# An antibody Fv against a BTB domain surface

The target is a BTB domain-containing protein from Bilateria. The binder, an antibody Fv, covers a surface that runs from a partly hydrophobic patch, across an acidic, polar stretch, to a helix bearing tryptophan and methionine.

Target sequence: MNLMDSENRVVLNVGGIRHETYKATLKKIPATRLSRLTEALANYDPILNEYFFDRHPGVFAQVLNYYRTGKLHYPTDVCGPLFEEELEFWGLDSNQVEPCCWMTYTQVSVTTYK

Starting design: VH: QVQLQESGPGLVAPSQSLSITCTVSGFSIAPYTMNWVRQPPGKGLEWLGMIDAFDRTYYNSALKSRLSISKDNSKSQVFLKMNSLHTDDTARYYCARLSKRKKNYWGQGTTVTVSS VL: DIVLTQSPASLSASVGETVTITCRASGNVFRILAWYQQKQGKSPQLLVYYASNLEDGVPSRFSGSGSGTQYSLKINSLQPDDFGSYYCQHVHRKSTFGGGTKLEIK

Predicted starting complex, target first:
């Protein structure tokens, strides 16, 4: 393992699930919660060297992949309003949900309407 | 308070280029899709294009060869450039944050007249 | 690209009447369709999103419906303040607007 490589990585613990990625990945979308991480934040654990978020880990898996790929997919295990709430927490725009997810995404939203 | 304000040249000669700046306050533009829309006098709304969080751009197919959209996140500004103007490009030009589910925000628009 | 065909292009109606405006998409838009009202000299104002969800502050006399390729906006009990232009929109990367409907109240 390269020492430069480990210095360029960050660990995110979301709802008890650990995710590891490059710091540069999180910088791809400026002005978001993930792009503004600093060790001065209260949710940073200096012993474990990780950030903790009490949020939905299934949605976060898609959030992290959005930073990695530029493609936002809708997870099937949450309703539309919950997904929107999680994206708002991360500071992201749901307008970019991929077309392959539209059937599921709009179907869930319609059934919770009314 | 959210505000989008367009600033453009007002009057432009045919064959020249148009540059319009949208200055945004009340939210950071970086994570959002920002759109340009125009409306010729007495006519309907025409979507021009957008720029997303990854600086990817998408344009109205009929106008794509003449359009360029860019942004400066640090200045909270979105830019529209249109080349090879002619009189049919006379319109009110809007910037907007458009969304499938959330509040939309529109600027007041700026009128551009293409005339010799 | 998705094309939205809006009808009628213009409509005259009296206060208290009920009117319906339609929007046909060239392909399935999966209820990702919005309706806007535009008063002369003003920016467009969102009325409906996701085909049928009313934006906050929009009177309940407005309602949207539809699925697949066919959508409509219904206005019950027209008021004088309802005159203006109405547009449908499909919101995605290549967004598109319908041609508009001008509503004139007698």
């Amino acid at each position: 393992m390269n020492l430069m490589d480990s210095e360029n990585r960050v660990v995110l613990n979301v709802g008890g699930i650990r995710h590891e990625t490059y710091k540069a990945t999180l910088k791809k979308i400026p002005a978001t919660r993930l792009s503004r991480l600093t060790e001065a934040l209260a949710n940073y654990d200096p012993i474990l060297n990780e950030y903790f978020f009490d949020r939905h880990p299934g949605v976060f898996a898609q959030v992290l992949n959005y930073y990695r790929t530029g493609k936002l997919h809708y997870p099937t295990d949450v309703c539309g309003p919950l997904f929107e709430e999680e994206l708002e927490f991360w500071g992201l725009d749901s307008n970019q949900v991929e077309p392959c997810c539209w059937m599921t995404y709009t179907q869930v939203s319609v059934t919770t309407y009314k | 308070q959210v505000q989008l304000q367009e600033s453009g040249p007002g009057l432009v000669a045919p064959s020249q280029s148009l540059s319009i700046t949208c200055t945004v306050s009340g939210f950071s533009i970086a994570p959002y899709t920002m759109n340009w829309v125009r409306q010729p006098p007495g006519k309907g709304l025409e979507w021009l294009g957008m720029i997303d969080a990854f600086d990817r751009t998408y344009y109205n197919s009929a106008l794509k060869s003449r359009l360029s959209i860019s942004k400066d996140n640090s200045k909270s500004q979105v830019f529209l450039k249109m080349n090879s103007l002619h009189t049919d490009d006379t319109a009110r030009y809007y910037c907007a944050r458009l969304s499938k589910r959330k509040k939309n925000y529109w600027g007041q628009g700026t009128t551009v007249t293409v005339s010799s | 690209d998705i094309v939205l065909t809006q009808s009628p292009a213009s409509l005259s109606a009296s206060v208290g009447e009920t009117v319906t405006i339609t929007c046909r998409a060239s392909g399935n838009v999966f209820r990702i369709l919005a309706w806007y009202q535009q008063k002369q000299g003003k920016s467009p104002q969102l009325l409906v999103y996701y085909a049928s969800n009313l934006e906050d502050g929009v009177p309940s006399r407005f309602s949207g419906s539809g699925s697949g390729t066919q959508y409509s906006l219904k206005i019950n009990s027209l008021q004088p303040d309802d005159f203006g232009s109405y547009y449908c929109q499909h919101v995605h990367r290549k967004s598109t607007f319908g041609g508009g409907t001008k509503l004139e109240i007698k």

Numbering is sequential along each chain, and residues given without a chain belong to the target. All structures and binding outcomes here are computed, not measured.

## The heavy-chain loops near target D93 and N95

The first variant combines heavy-chain P31->K + light-chain V91->L. The proline grazes target P30, T32 and their surroundings, and the valine grazes N95. Predicted binding is far worse than that of the starting design. No reliable pose emerges; proline may hold CDR-H1 in shape.

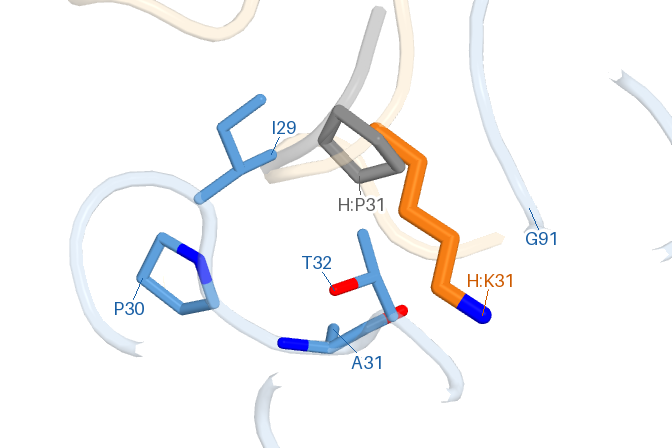
Heavy-chain P31->K is overlaid on the earlier pose near target P30 and T32, with the old side chain gray, the new orange and the target blue. Here and below, any dashes link polar atoms that lie close in one sampled model; a bond that most other predictions lack is treated as absent in the text.

Heavy-chain L98->T + light-chain R31->N replaces residues that only brush N95 and V110, respectively. The variant is predicted to perform on par with the starting design, which is retained. Both new residues remain marginal, suggesting that these positions contribute little here.

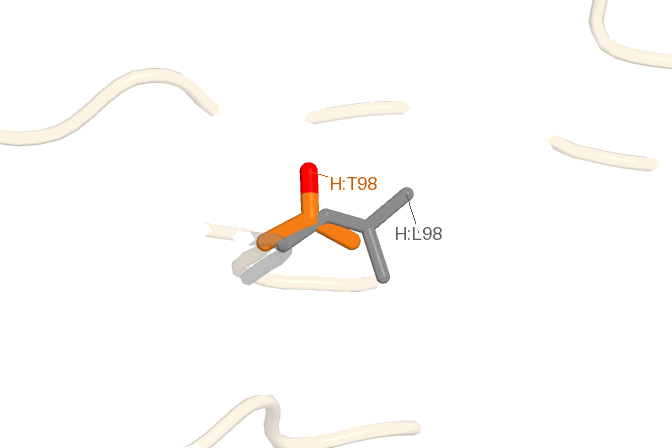
Heavy-chain L98->T has no target residue near enough to draw.

In heavy-chain S28->L + F54->P + L98->M + R101->L, the serine and leucine are peripheral, the phenylalanine packs against K28, I29, Y66 and G70, and the arginine pairs with E84. The variant shows far poorer modelled binding and no dependable pose. Removing an aromatic ring and a salt bridge together may explain this.

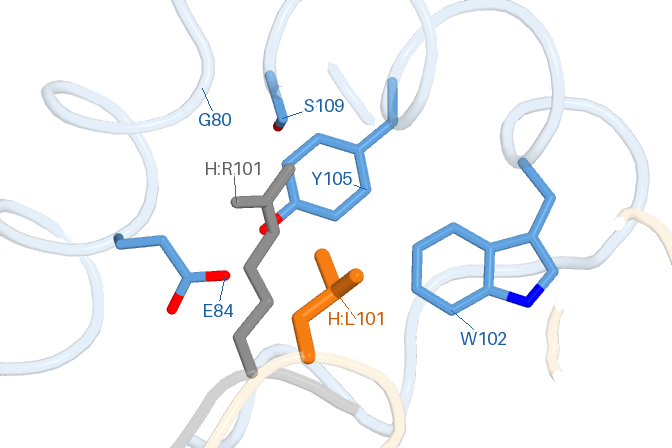
Heavy-chain R101->L is shown near target E84, Y105 and S109.

Heavy-chain Y32->H + K100->I replaces a tyrosine resting on D93 and a lysine that hydrogen-bonds to N95 and lies against W102. Affinity is estimated to be higher, making this the best design so far. Isoleucine packs on N95, while histidine hydrogen-bonds to D93, plausibly suiting the carboxylate better than packing alone.

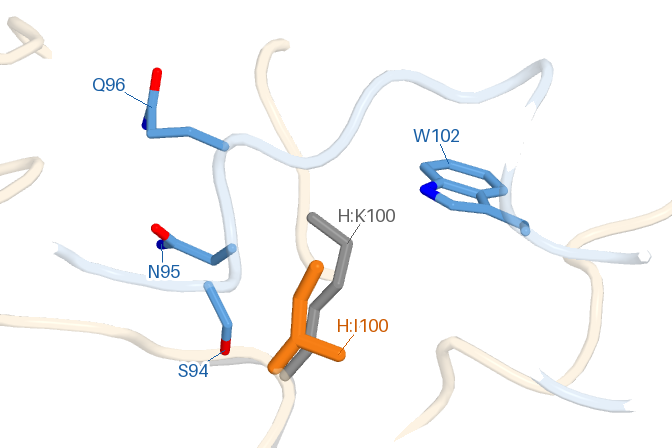
Heavy-chain K100->I is shown with target N95, Q96 and W102.

Next comes heavy-chain H32->Y + T33->G + light-chain V91->F + H92->M. The heavy-chain pair hydrogen-bonds to D93 and N95; the light-chain valine has no steady contact, and the histidine engages V97, P99 and W102. The variant is predicted to bind better and is carried forward. Tyrosine packs on D93 again, methionine meets W102 and phenylalanine grazes N95. Glycine's backbone bonds to D93, perhaps because losing the side chain lets it approach.

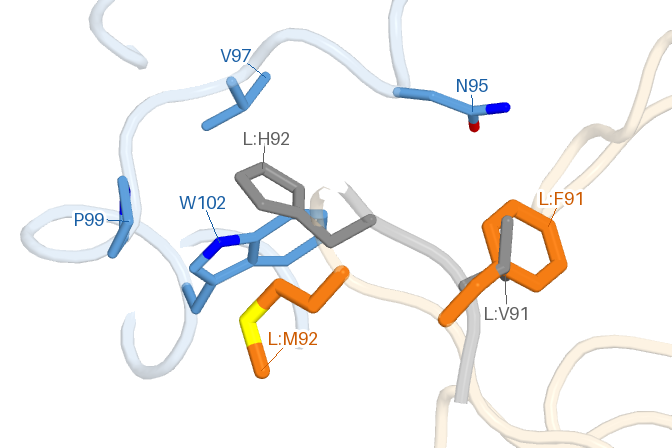
Light-chain H92->M and V91->F are shown with target N95, P99 and W102.

## CDR-H2, the target Y66 patch and neighbouring loops

Heavy-chain F54->Y + I100->V + light-chain Y50->S + R93->P alters residues touching, in order, the Y66 patch, N95 and W102, T106, and Q96 and E98. The modelled interaction is undermined. Tyrosine adds hydrogen bonds to the Y66 and Y67 backbone, and valine still meets W102. Serine and proline lose steady contact, including the E98 salt bridge, which probably outweighs those additions.

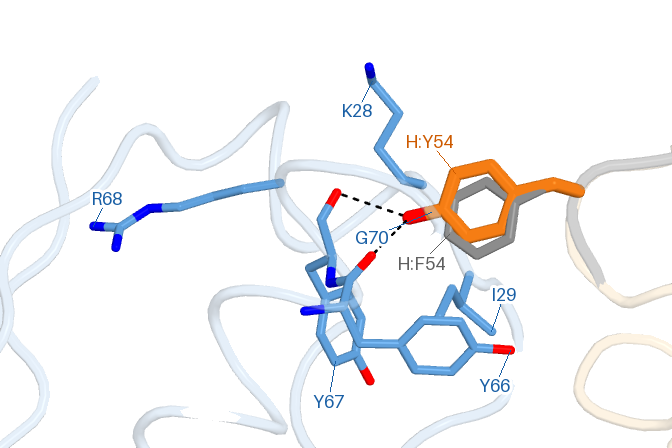
Heavy-chain F54->Y is shown among target K28, I29, Y66, Y67 and G70.

Heavy-chain S99->G + R101->H replaces a serine skimming N95 and an arginine bonded to E84 and Y105. Predicted binding is on par with that of the best design so far, which stays. Both new residues barely reach the target, so the E84 salt bridge appears dispensable.

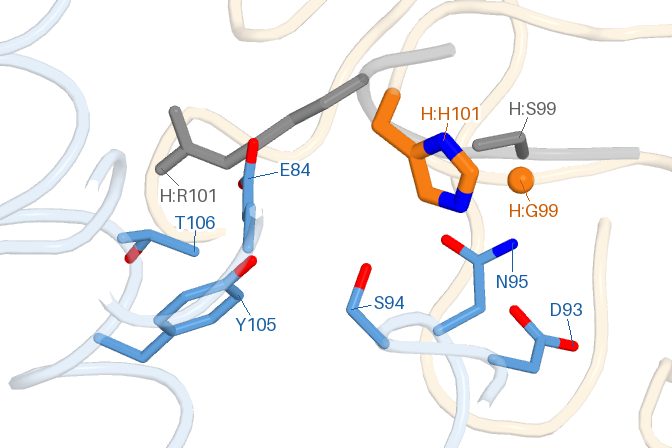
Heavy-chain R101->H and S99->G are shown near target E84, N95 and Y105.

In heavy-chain P31->F + light-chain Y50->Q, the proline packs on target T32, and the tyrosine packs and hydrogen-bonds at T106. The variant is predicted to perform far worse, with no trustworthy pose. Loop shape may again matter, although the lost tyrosine could also be responsible.

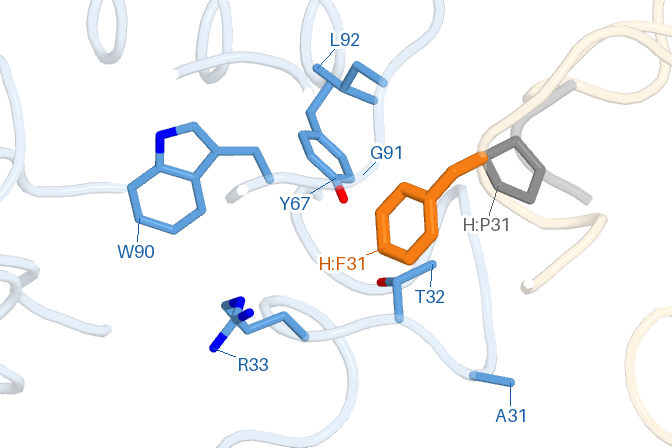
Heavy-chain P31->F is shown near target T32, Y67 and G91.

Heavy-chain F54->M + light-chain F91->L removes one ring from the Y66 patch and another from beside N95. The variant shows far poorer computed binding. Leucine still grazes N95, while methionine keeps I29, Y66 and G70 but loses K28. A flexible chain may cover this patch less well than a flat ring.

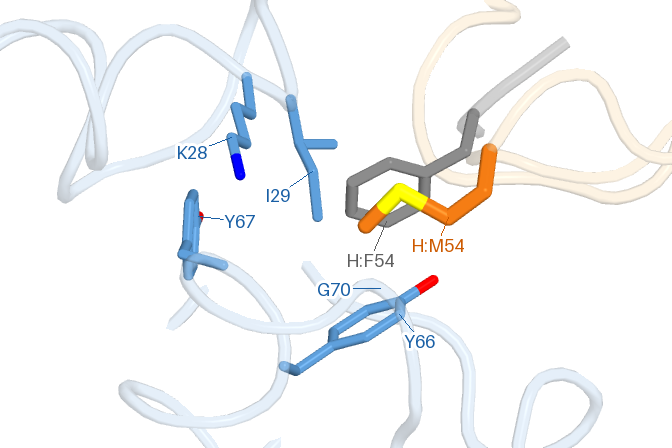
Heavy-chain F54->M is shown with target K28, I29, Y66 and G70.

Heavy-chain R56->T + light-chain N28->G replaces an arginine hydrogen-bonded to the G70 backbone and an asparagine without steady contact. Affinity is estimated to be lower than that of the best design so far. Neither replacement engages the target, and threonine is probably too short to reach G70.

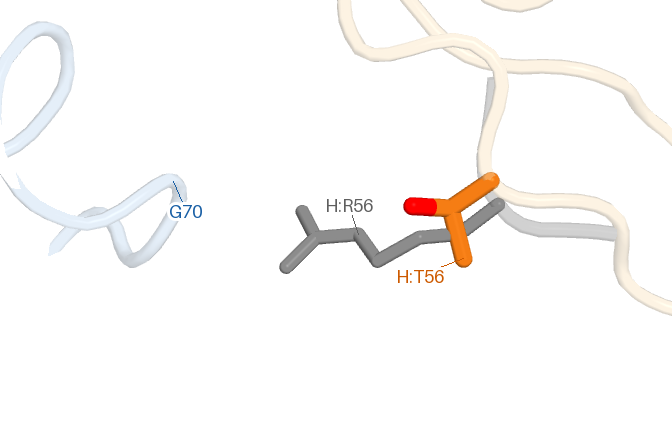
Heavy-chain R56->T is shown beside target G70.

## The light-chain loops along the target W102 helix

In heavy-chain S99->A + light-chain F30->R + R31->Y + R93->Y, the old residues respectively skim N95, pack on M103 and T106, skim V108, and bond to Q96 and E98. The variant is predicted to bind worse. The new arginine keeps M103 but not T106, and the tyrosines reach V110 and V97 to P99. The E98 salt bridge becomes a neutral hydrogen bond, a possible cost.

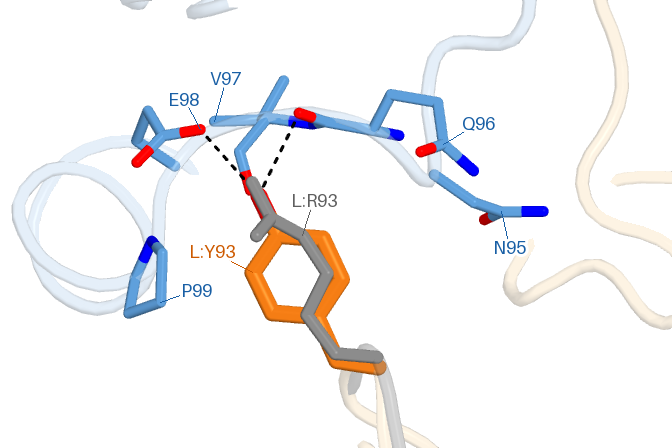
Light-chain R93->Y is shown with target V97, E98 and P99.

Heavy-chain Y32->H + S99->G + R101->H + light-chain F30->G changes residues at D93, N95, E84 and Y105, and M103 and T106, respectively. The modelled interaction is reinforced, and this becomes the best design so far. The pose shifts: heavy-chain H32 hydrogen-bonds to D93, heavy-chain N73 reaches P30, heavy-chain I100 reaches T106, and light-chain I32 meets M103. The two CDR-H3 changes were neutral by themselves, so the gain may come from the D93 bond or the room left by the light-chain phenylalanine.

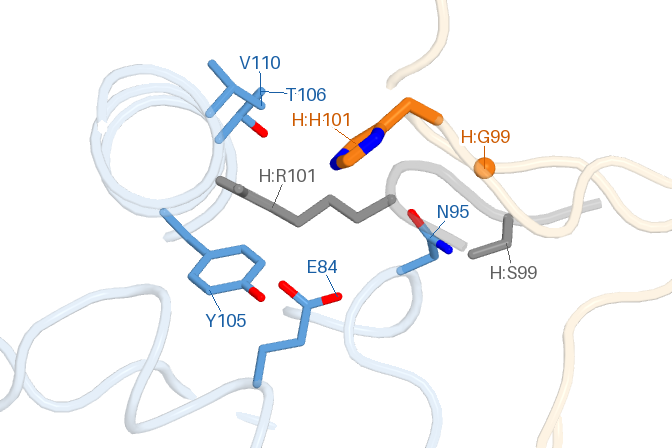
Heavy-chain R101->H and S99->G are shown near target E84, N95 and V110.

Heavy-chain A30->S + light-chain I32->F alters an alanine against target P30 and an isoleucine against M103 and T106. Predicted binding is worse than that of the best design so far. Serine adds a hydrogen bond and phenylalanine adds W102, but packing elsewhere on P30, T106 and Q107 disappears. The larger side chains may displace their neighbours.

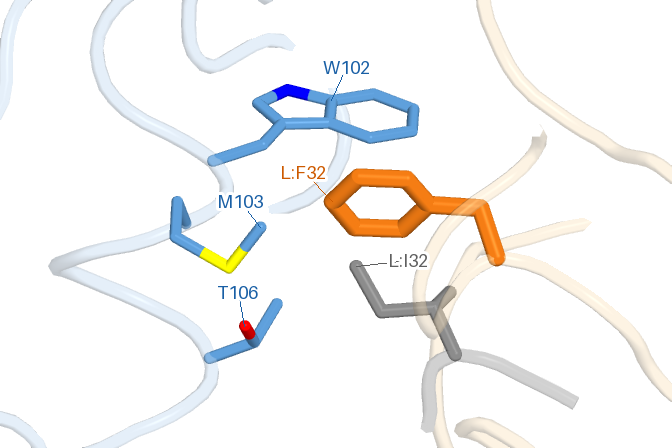
Light-chain I32->F is shown with target W102, M103 and T106.

## CDR-H3, CDR-L3 and their surroundings

In heavy-chain F54->M + R97->A + light-chain L54->F + R93->K, the phenylalanine covers the Y66 patch, the next two residues graze D93 and K114, and the light-chain arginine pairs with E98. The variant is predicted to perform far worse. Lysine preserves the salt bridge, but methionine again loses K28, and light-chain packing on Q107 and V110 thins. The missing ring is one plausible cause.

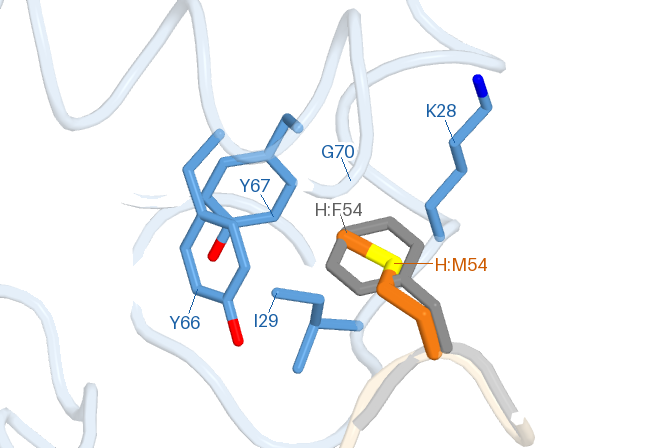
Heavy-chain F54->M is shown beside target K28, I29 and Y66.

Heavy-chain G33->D + I100->V replaces a glycine close to D93 and Q96 and an isoleucine engaging N95, W102 and T106. The variant shows far poorer predicted binding. The pose moves, aspartate bonds to N95 and Q96, and valine merely grazes N95. Lost hydrophobic packing and a negative charge near D93 could both contribute.

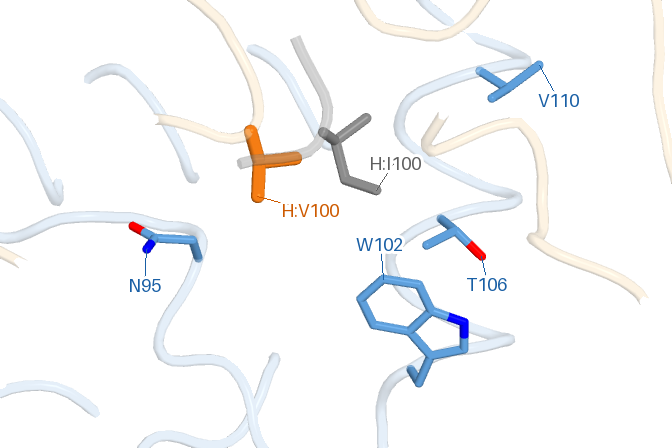
Heavy-chain I100->V is shown with target N95, W102 and T106.

In heavy-chain L98->V + light-chain D56->L + F91->Y + R93->K, the first two residues have little or no contact, the phenylalanine packs and backbone-bonds at W102, and the arginine engages E98 and P99. Affinity is estimated to be far lower. Lysine keeps those partners, but tyrosine only brushes W102, suggesting that its hydroxyl fits poorly here.

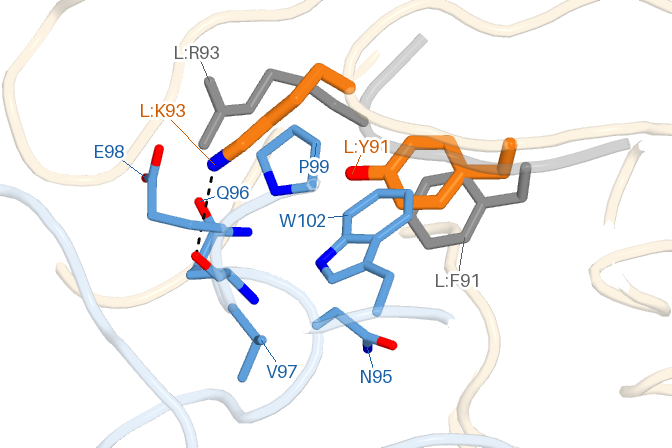
Light-chain R93->K and F91->Y are shown with target E98, P99 and W102.

Heavy-chain H32->N + R97->M + H101->W + light-chain G30->W replaces the histidine bonded to D93 and residues skimming D93, V110 and M103. The variant is predicted to bind far worse. Both tryptophans find packing partners, yet the D93 side-chain bond goes, as do contacts elsewhere with P30 and V110. Their bulk may unseat the binder.

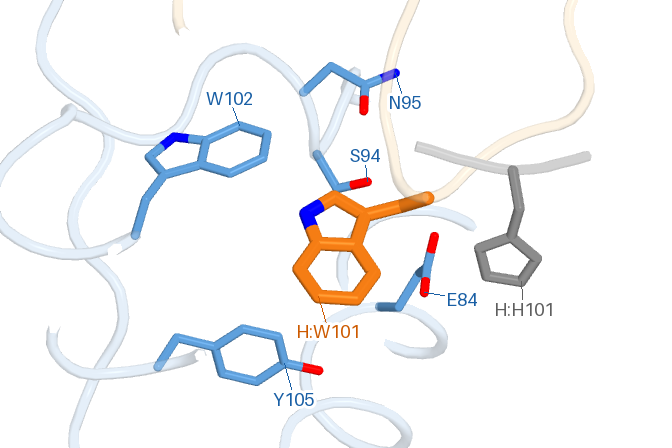
Heavy-chain H101->W is shown near target E84, W102 and Y105, with the old binder overlaid on the new pose.

Light-chain E55->K + R93->Y changes a glutamate without steady contact and the arginine at E98 and P99. The modelled interaction is severely undermined. Lysine stays clear of the target, while tyrosine packs on Q96, E98 and P99 without a salt bridge. Light-chain Y50 also loses T106, and light-chain F91 its bond to W102. Packing seemingly cannot replace the charge pair.

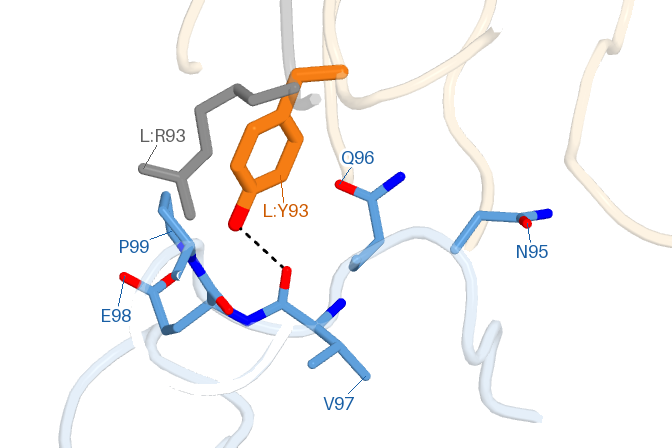
Light-chain R93->Y is shown with target Q96, E98 and P99.

## What the target asks of a binder

The best design overall carries heavy-chain Y32->H + T33->G + S99->G + K100->I + R101->H and light-chain F30->G + V91->F + H92->M. It is predicted to bind far better than the starting design, with a confidently modelled interface.

Final design: VH: QVQLQESGPGLVAPSQSLSITCTVSGFSIAPHGMNWVRQPPGKGLEWLGMIDAFDRTYYNSALKSRLSISKDNSKSQVFLKMNSLHTDDTARYYCARLGIHKKNYWGQGTTVTVSS VL: DIVLTQSPASLSASVGETVTITCRASGNVGRILAWYQQKQGKSPQLLVYYASNLEDGVPSRFSGSGSGTQYSLKINSLQPDDFGSYYCQHFMRKSTFGGGTKLEIK

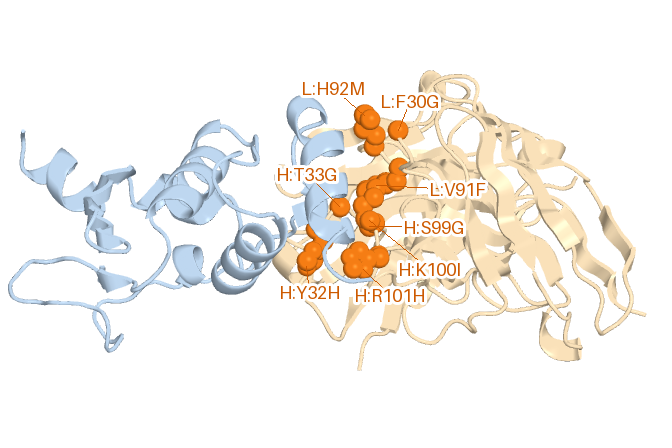
The final complex shows the target in pale blue, the binder in pale orange and side chains differing from the start as orange spheres.

Because changes always came in groups, individual preferences remain inferences. The predictions favor an aromatic ring, as in heavy-chain F54, on the K28, I29, Y66 and G70 patch, with the long heavy-chain R56 reaching the G70 backbone. They favor hydrophobic side chains around W102, M103 and T106, supplied by heavy-chain I100 and light-chain I32, F91 and M92, with light-chain Y49 and Y50 covering V110. Among the acidic residues, D93 suits a hydrogen-bonding heavy-chain H32, E98 suits the positive light-chain R93, and E88 pairs with heavy-chain K103; E84 appears to need no partner.

The predictions argue against replacing heavy-chain P31, shortening heavy-chain R56 or I100, and removing the charge opposite E98. They also argue against an acidic residue at heavy-chain position 33 and added bulk at light-chain positions 30 and 32, where new contacts came with losses elsewhere.